# Mutating a minibinder against a bacterial CapD-like domain

The target, a polysaccharide biosynthesis protein with a CapD-like domain: MLENKVVLITGGTGSFGNTAVPIILKNCNPAKVIIFSRDEMKQWEMAKSFKNDDRVRFFIGDVRDKDRLYRALDGVDVVIHAAATKIVPTAEYNPFECVKTNVIGAMNLIDACIDKGVEKVVALSTDKASSPINLYGATKLASDKLFVAGNSYSGEHSTKFSVVRYGNVMGSRGSVIPFFMQMRNDDFYTYY

The starting minibinder, 63 residues long: SEEAKEQMQLVGQAFMVLFILTFDYSEKTPEELRKLAREFFSKFKDDVPGYDEILKEFIKQIQ

The predicted pose of the binder on its target:
């Protein structure tokens, strides 16, 4: 239950955030939902949908900026990590940016969440990370492994990390439930 | 339509994330998880287009 919890969503102006935030606001009674993302124009557009809901906050920032994450995570209970370079051609033409966002960004977020006492972190993954054939897939696999390893790195801290691999969600086309049950059989399933 | 399918996929992903954030699933049987999911998502019925189909597929996939 997210009731009375402060939720922060990295990359929250993307497709996931635009779908999930209305559901959370309507059904979960959160104390606050913080949209953490780089693109202030996308935040401005998204804010129009929520201008009368004082539980929604927008925070301009980038996961590559660790100091900015420390600032944003003050008082945050739960993190959903949806920020990533997702366009495969963009990653191949911008390899350092892909690594900085997907790998260094994951490292920064893990450290900041542990140090700020975040209760739970869920990182979104992709089926392309399972058997990577390109830089994007390789960086997402690295990110997945880093978040899972975060449970060991937290030591005596209580922060728990989970990875959810996005593929398909419907029974005939969906992998949400198979992905969830794969988490029970894969590295990610047991990484509370 | 493809847009409708994509939206249902995003809703299903949101359901998975919310479920993982809400419950300690590591010590529960599939039947316990199915019961929890039915109870937890029951309040979403009027707010989610395609709810019945999405929930049915979500529950069915818990094995």
């Amino acid at each position: 239950m997210l009731e009375n919890k402060v939720v922060l969503i990295t990359g929250g102006t993307g497709s996931f955030g635009n779908t999930a935030v209305p559901i959370i606001l309507k059904n979960c009674n959160p104390a606050k939902v913080i949209i953490f993302s780089r693109d202030e124009m996308k935040q401005w557009e998204m804010a129009k949908s929520f201008k009368n809901d004082d539980r929604v906050r927008f925070f301009i920032g980038d996961v590559r900026d660790k100091d900015r994450l420390y600032r944003a995570l003050d008082g945050v209970d739960v993190v959903i990590h949806a920020a990533a370079t997702k366009i495969v051609p963009t990653a191949e033409y911008n390899p350092f940016e892909c690594v900085k966002t997907n790998v260094i960004g994951a490292m920064n977020l893990i450290d900041a969440c542990i140090d700020k006492g975040v209760e739970k972190v869920v990182a979104l993954s992709t089926d392309k990370a399972s058997s990577p054939i390109n830089l994007y897939g390789a960086t997402k696999l690295a990110s997945d492994k880093l978040f899972v390893a975060g449970n060991s790195y937290s030591g005596e801290h209580s922060t728990k990390f989970s990875v959810v691999r996005y593929g398909n969600v419907m029974g005939s086309r969906g992998s949400v439930i198979p992905f969830f049950m794969q988490m029970r059989n894969d590295d990610f399933y047991t990484y509370y | 339509s493809e847009e409708a399918k994509e939206q249902m996929q995003l809703v299903g992903q949101a359901f998975m994330v919310l479920f993982i954030l809400t419950f300690d699933y590591s010590e529960k049987t599939p039947e316990e998880l199915r019961k929890l999911a039915r109870e937890f998502f029951s309040k979403f019925k009027d707010d989610v287009p395609g709810y019945d189909e999405i929930l049915k597929e979500f529950i069915k996939q818990i094995q």

The site was largely hydrophobic. The binder's first helix lay across a target helix bearing Phe16, Ala20 and Ile23, and strands bearing Val78, Ile80 and Val122. Its second helix met a polar edge at target Lys26 and Asn27, and its third reached the loop around target Pro178.

All structures and binding changes here were computed by a prediction model, not measured. Each trial began from the parent, the best design so far, and only improvements were carried forward.

## Trial 1: glutamine 9 to histidine

Mutating glutamine 9 to histidine gave a binder predicted to be on par with the parent. The side chain traded target Tyr166 and Val169 for Gly167 and Met170, apparently an even exchange.

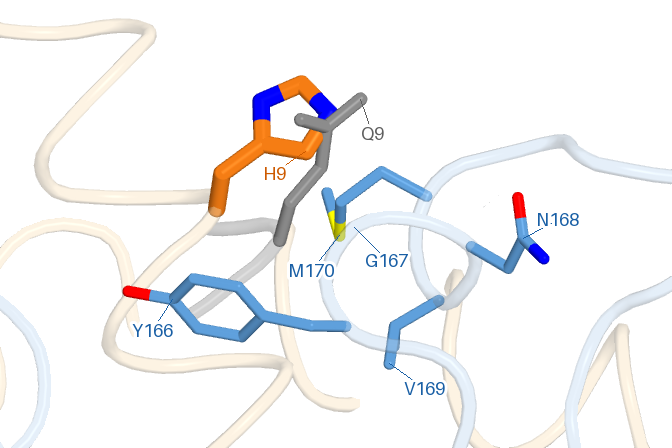
Glutamine 9 (gray) to histidine (orange), with target residues Tyr166 through Met170 in blue. Throughout, dashed lines are the polar contacts of just the one model drawn; a bond that most other predictions lack is treated as absent in the text.

## Trial 2: methionine 16 to leucine, aspartate 47 to isoleucine

With methionine 16 changed to leucine and aspartate 47 to isoleucine, predicted engagement was impaired. Leu16 touched target Val176 instead of Val164 and Phe180. Ile47 gave up the salt bridge to target Lys26 and only grazed Asn27. A hydrophobic side chain may suit that polar edge poorly, but either mutation could have been responsible.

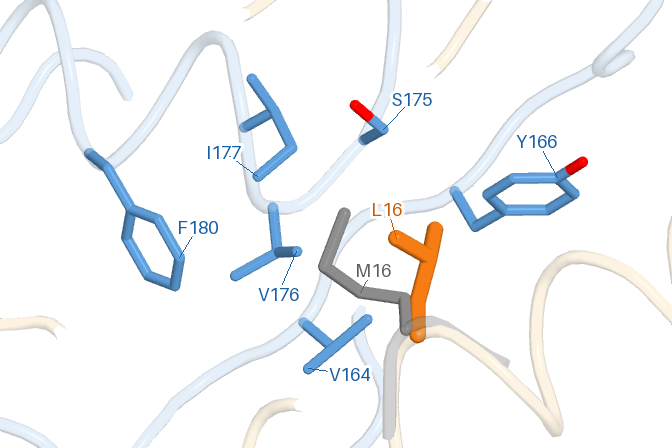
Methionine 16 to leucine, with target Val164, Val176 and Phe180.

## Trial 3: threonine 29 to valine

The threonine 29 to valine variant lost affinity in the model. Neither side chain made steady target contact from this loop, so local contacts offered no explanation. Elsewhere, losses included binder Val11 leaving target Ile23 and binder Met16 leaving target Val164.

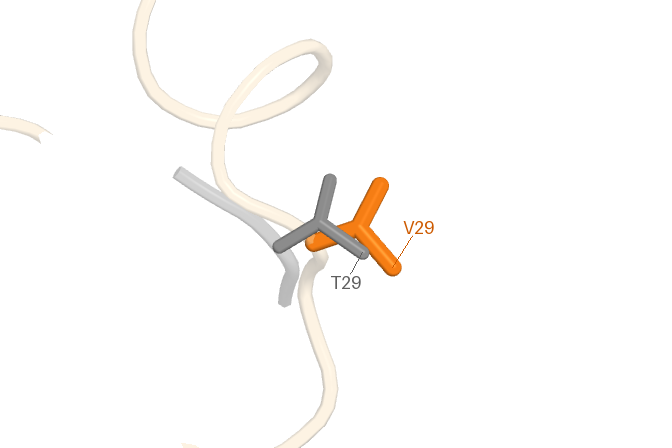
Threonine 29 to valine, with the old binder laid onto the new pose and no target residue near enough to draw.

## Trial 4: isoleucine 20 to alanine, aspartate 47 to serine

After mutating isoleucine 20 to alanine and aspartate 47 to serine, predicted affinity increased, making this the new parent. Ile20 had rested on target Val164. In the shifted pose, Ala20 sat against Val122 and made a backbone hydrogen bond to target Lys120. Ser47 stayed against target Lys26, replacing the salt bridge with a hydrogen bond to Asn27.

The smaller alanine may have let the helix settle onto the strands while serine suited the polar edge, though neither was tested alone.

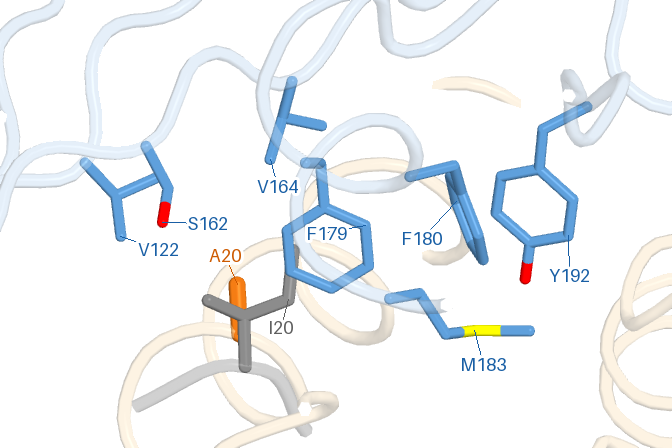
Isoleucine 20 to alanine, with target Val122, Val164 and Phe180.

## Trial 5: threonine 22 to valine

Threonine 22 to valine gave a better predicted binder and was carried forward. Threonine had touched target Met1, whereas valine also reached Leu2. Replacing a hydroxyl with a methyl keeps the shape and plausibly suited these nonpolar neighbors. The binder also moved, bringing its Gln61 against target Phe179.

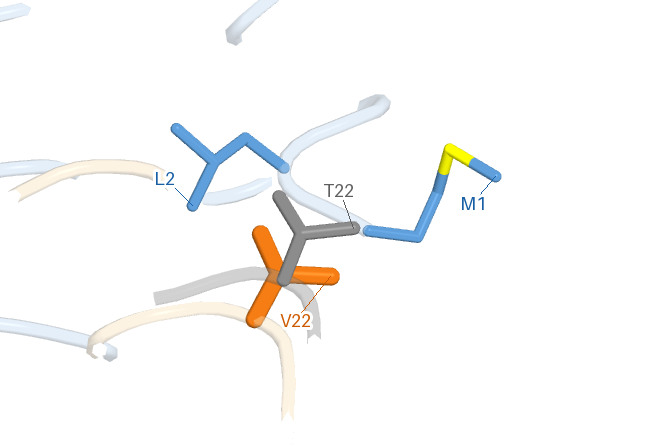
Threonine 22 to valine, with target Met1 and Leu2.

## Trial 6: proline 49 to valine

With proline 49 changed to valine, modelled engagement was preserved. Neither loop residue held steady contact with the target, and contact changes elsewhere brought no net benefit.

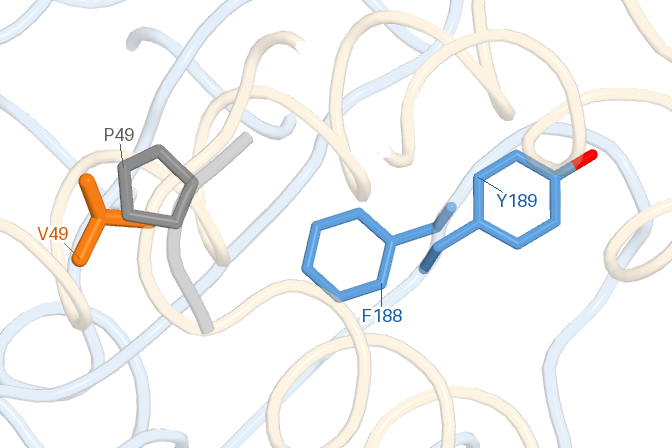
Proline 49 to valine, with target Phe188 and Tyr189.

## Trial 7: leucine 10 to valine

The leucine 10 to valine variant was predicted to lose affinity. Both residues touched target Ser15 and Thr19, leaving the cause unclear. Valine is shorter and less favorable in helices, and either property might have mattered.

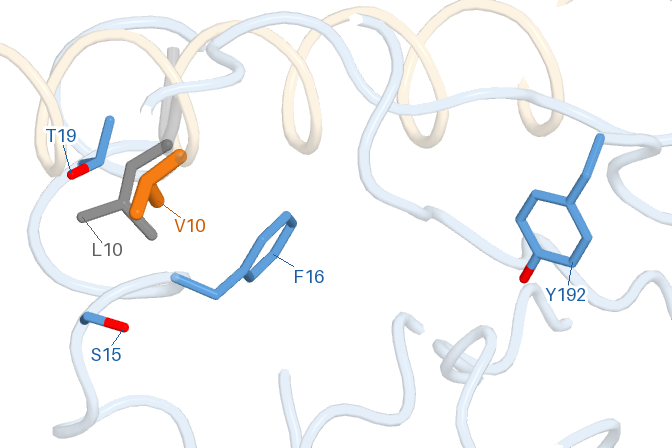
Leucine 10 to valine, with target Ser15, Phe16 and Thr19.

## Trial 8: valine 22 to isoleucine

Following mutation of valine 22 to isoleucine, computed affinity fell sharply. The side chain still met target Met1 and Leu2, but the pose changed. Since valine had beaten the similarly sized threonine, this spot seemed to favor hydrophobicity with little room for extra bulk.

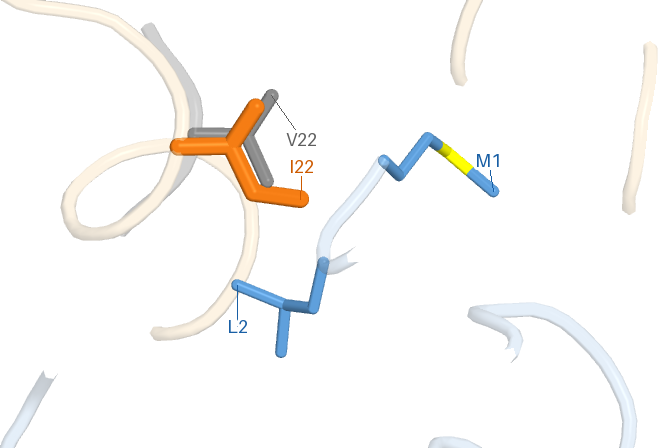
Valine 22 to isoleucine, with target Met1 and Leu2.

## Trial 9: leucine 21 to glutamate

Leucine 21 to glutamate gave a far poorer predicted binder. Leucine had nestled among target Leu2, Val78, Ile80 and Val122, while glutamate retained only Leu2 and Val78. Placing a charge among these hydrophobic residues probably added a desolvation cost to the lost packing.

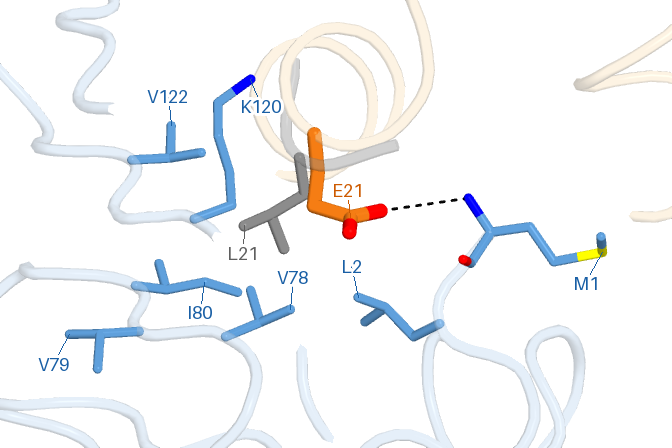
Leucine 21 to glutamate, with target Leu2, Val78, Ile80 and Val122.

## Trial 10: lysine 5 to leucine

When lysine 5 became leucine, predicted engagement held steady. Lysine had no lasting target contact and leucine merely brushed target Ser175, probably too little to matter.

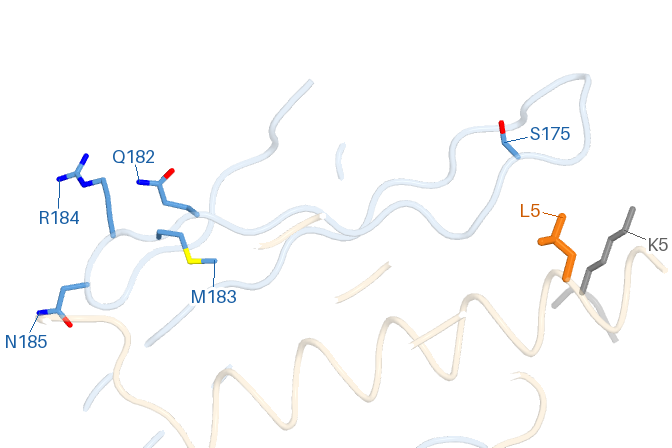
Lysine 5 to leucine, with target Ser175 and Gln182 through Asn185.

## Trial 11: alanine 4 to asparagine

The alanine 4 to asparagine variant kept its predicted affinity. Neither residue engaged the target consistently, so the new amide had no steady partner there.

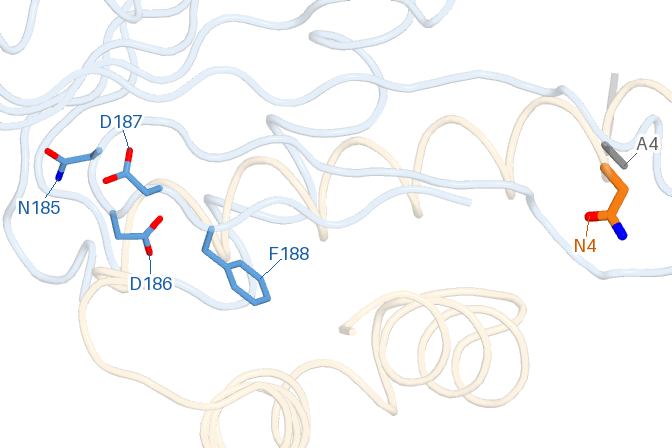
Alanine 4 to asparagine, with target Asn185 through Phe188.

## Trial 12: proline 49 to glutamate

After mutating proline 49 to glutamate, computed affinity was maintained. Like proline and valine, glutamate formed no lasting target contact, suggesting a tolerant loop position.

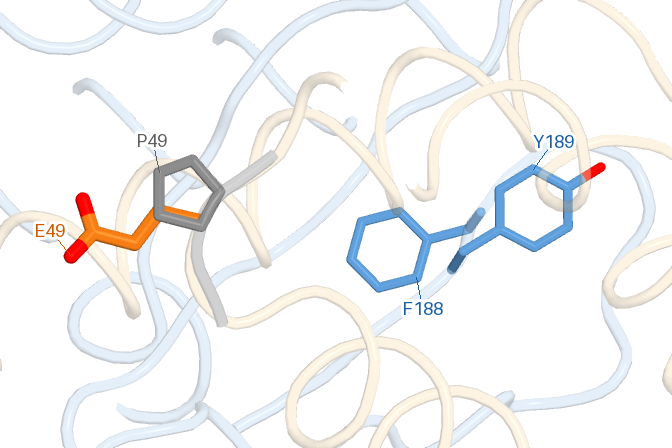
Proline 49 to glutamate, with target Phe188 and Tyr189.

## Trial 13: phenylalanine 44 to aspartate

Phenylalanine 44 to aspartate produced a poorer binder in the model. The ring had covered target Ile23 and Asn27, whereas aspartate touched only Lys26. As the pose changed, binder Ser47 lost its hydrogen bond to target Asn27, and binder Asp24 approached the like-charged target Asp186. A small, charged group probably could not replace the ring's hydrophobic surface.

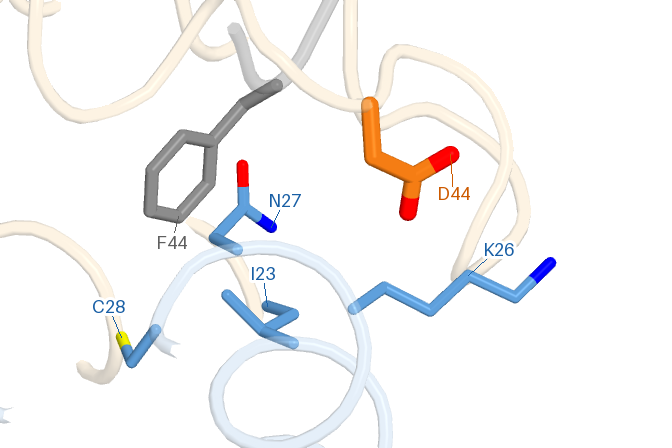
Phenylalanine 44 to aspartate, with target Ile23, Lys26 and Asn27.

## Trial 14: glutamate 27 to lysine, glutamate 53 to lysine

With glutamates 27 and 53 both changed to lysine, expected engagement was preserved. Neither position held onto the target before or after, which may explain why the charge reversals were tolerated.

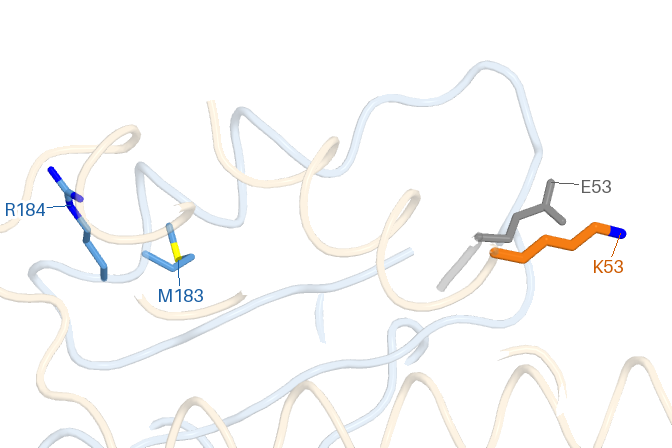
Glutamate 53 to lysine, with target Met183 and Arg184.

## Trial 15: valine 17 to alanine, tyrosine 25 to phenylalanine

The variant combining valine 17 to alanine with tyrosine 25 to phenylalanine kept its modelled affinity. Ala17 retained target Phe16 but lost Ile80, Val122 and Leu124. Phe25 met target Met183 and Arg184, where tyrosine had lacked a steady partner. A gain may have offset a loss, or both may have mattered little.

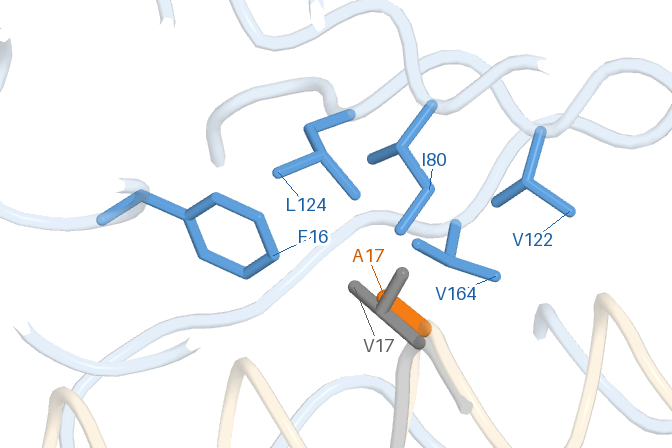
Valine 17 to alanine, with target Phe16, Ile80, Val122 and Leu124.

## Trial 16: methionine 16 to tryptophan

Following mutation of methionine 16 to tryptophan, predicted affinity stayed about the same. Tryptophan kept target Phe180 and added Val164, Tyr166 and Pro178, while binder Gln61 lost target Phe179. Broader contact at this position brought no overall gain.

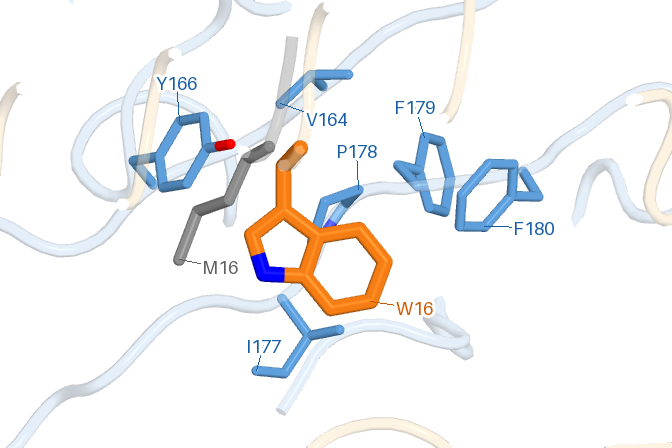
Methionine 16 to tryptophan, with target Val164, Tyr166, Pro178 and Phe180.

## The final design

The best design came from trial 5 and was predicted to bind far better than the start. It combined isoleucine 20 to alanine, threonine 22 to valine and aspartate 47 to serine.

Its sequence: SEEAKEQMQLVGQAFMVLFALVFDYSEKTPEELRKLAREFFSKFKDSVPGYDEILKEFIKQIQ

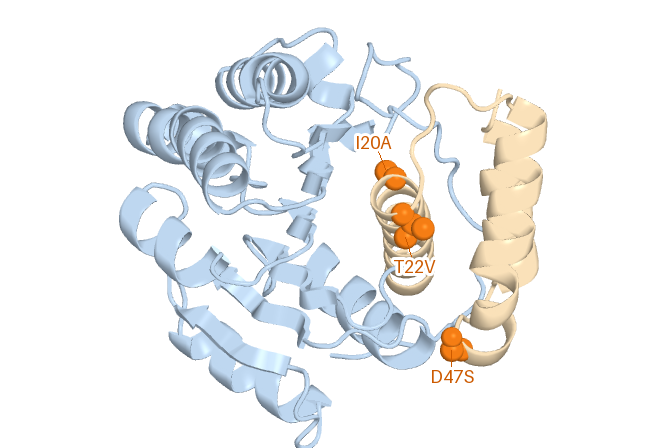
The final complex, with the target pale blue, the binder pale orange and the mutated side chains as orange spheres.

## What this target wants

The predictions favored a closely fitted hydrophobic face on the binder's first helix: leucine at 21 for the cluster around target Ile80, leucine at 10 against target Ser15 and Thr19, and valine at 22 beside target Met1 and Leu2. They also favored a small alanine at 20 together with a polar serine at 47, plus phenylalanine at 44 over target Ile23.

They argued against negative charge at binder positions 21 and 44, extra bulk at 22, valine at 10 or 29, and pairing leucine at 16 with isoleucine at 47. Most mutations outside the interface made little predicted difference. Within it, matching size and polarity seemed to matter more than simply touching more of the target.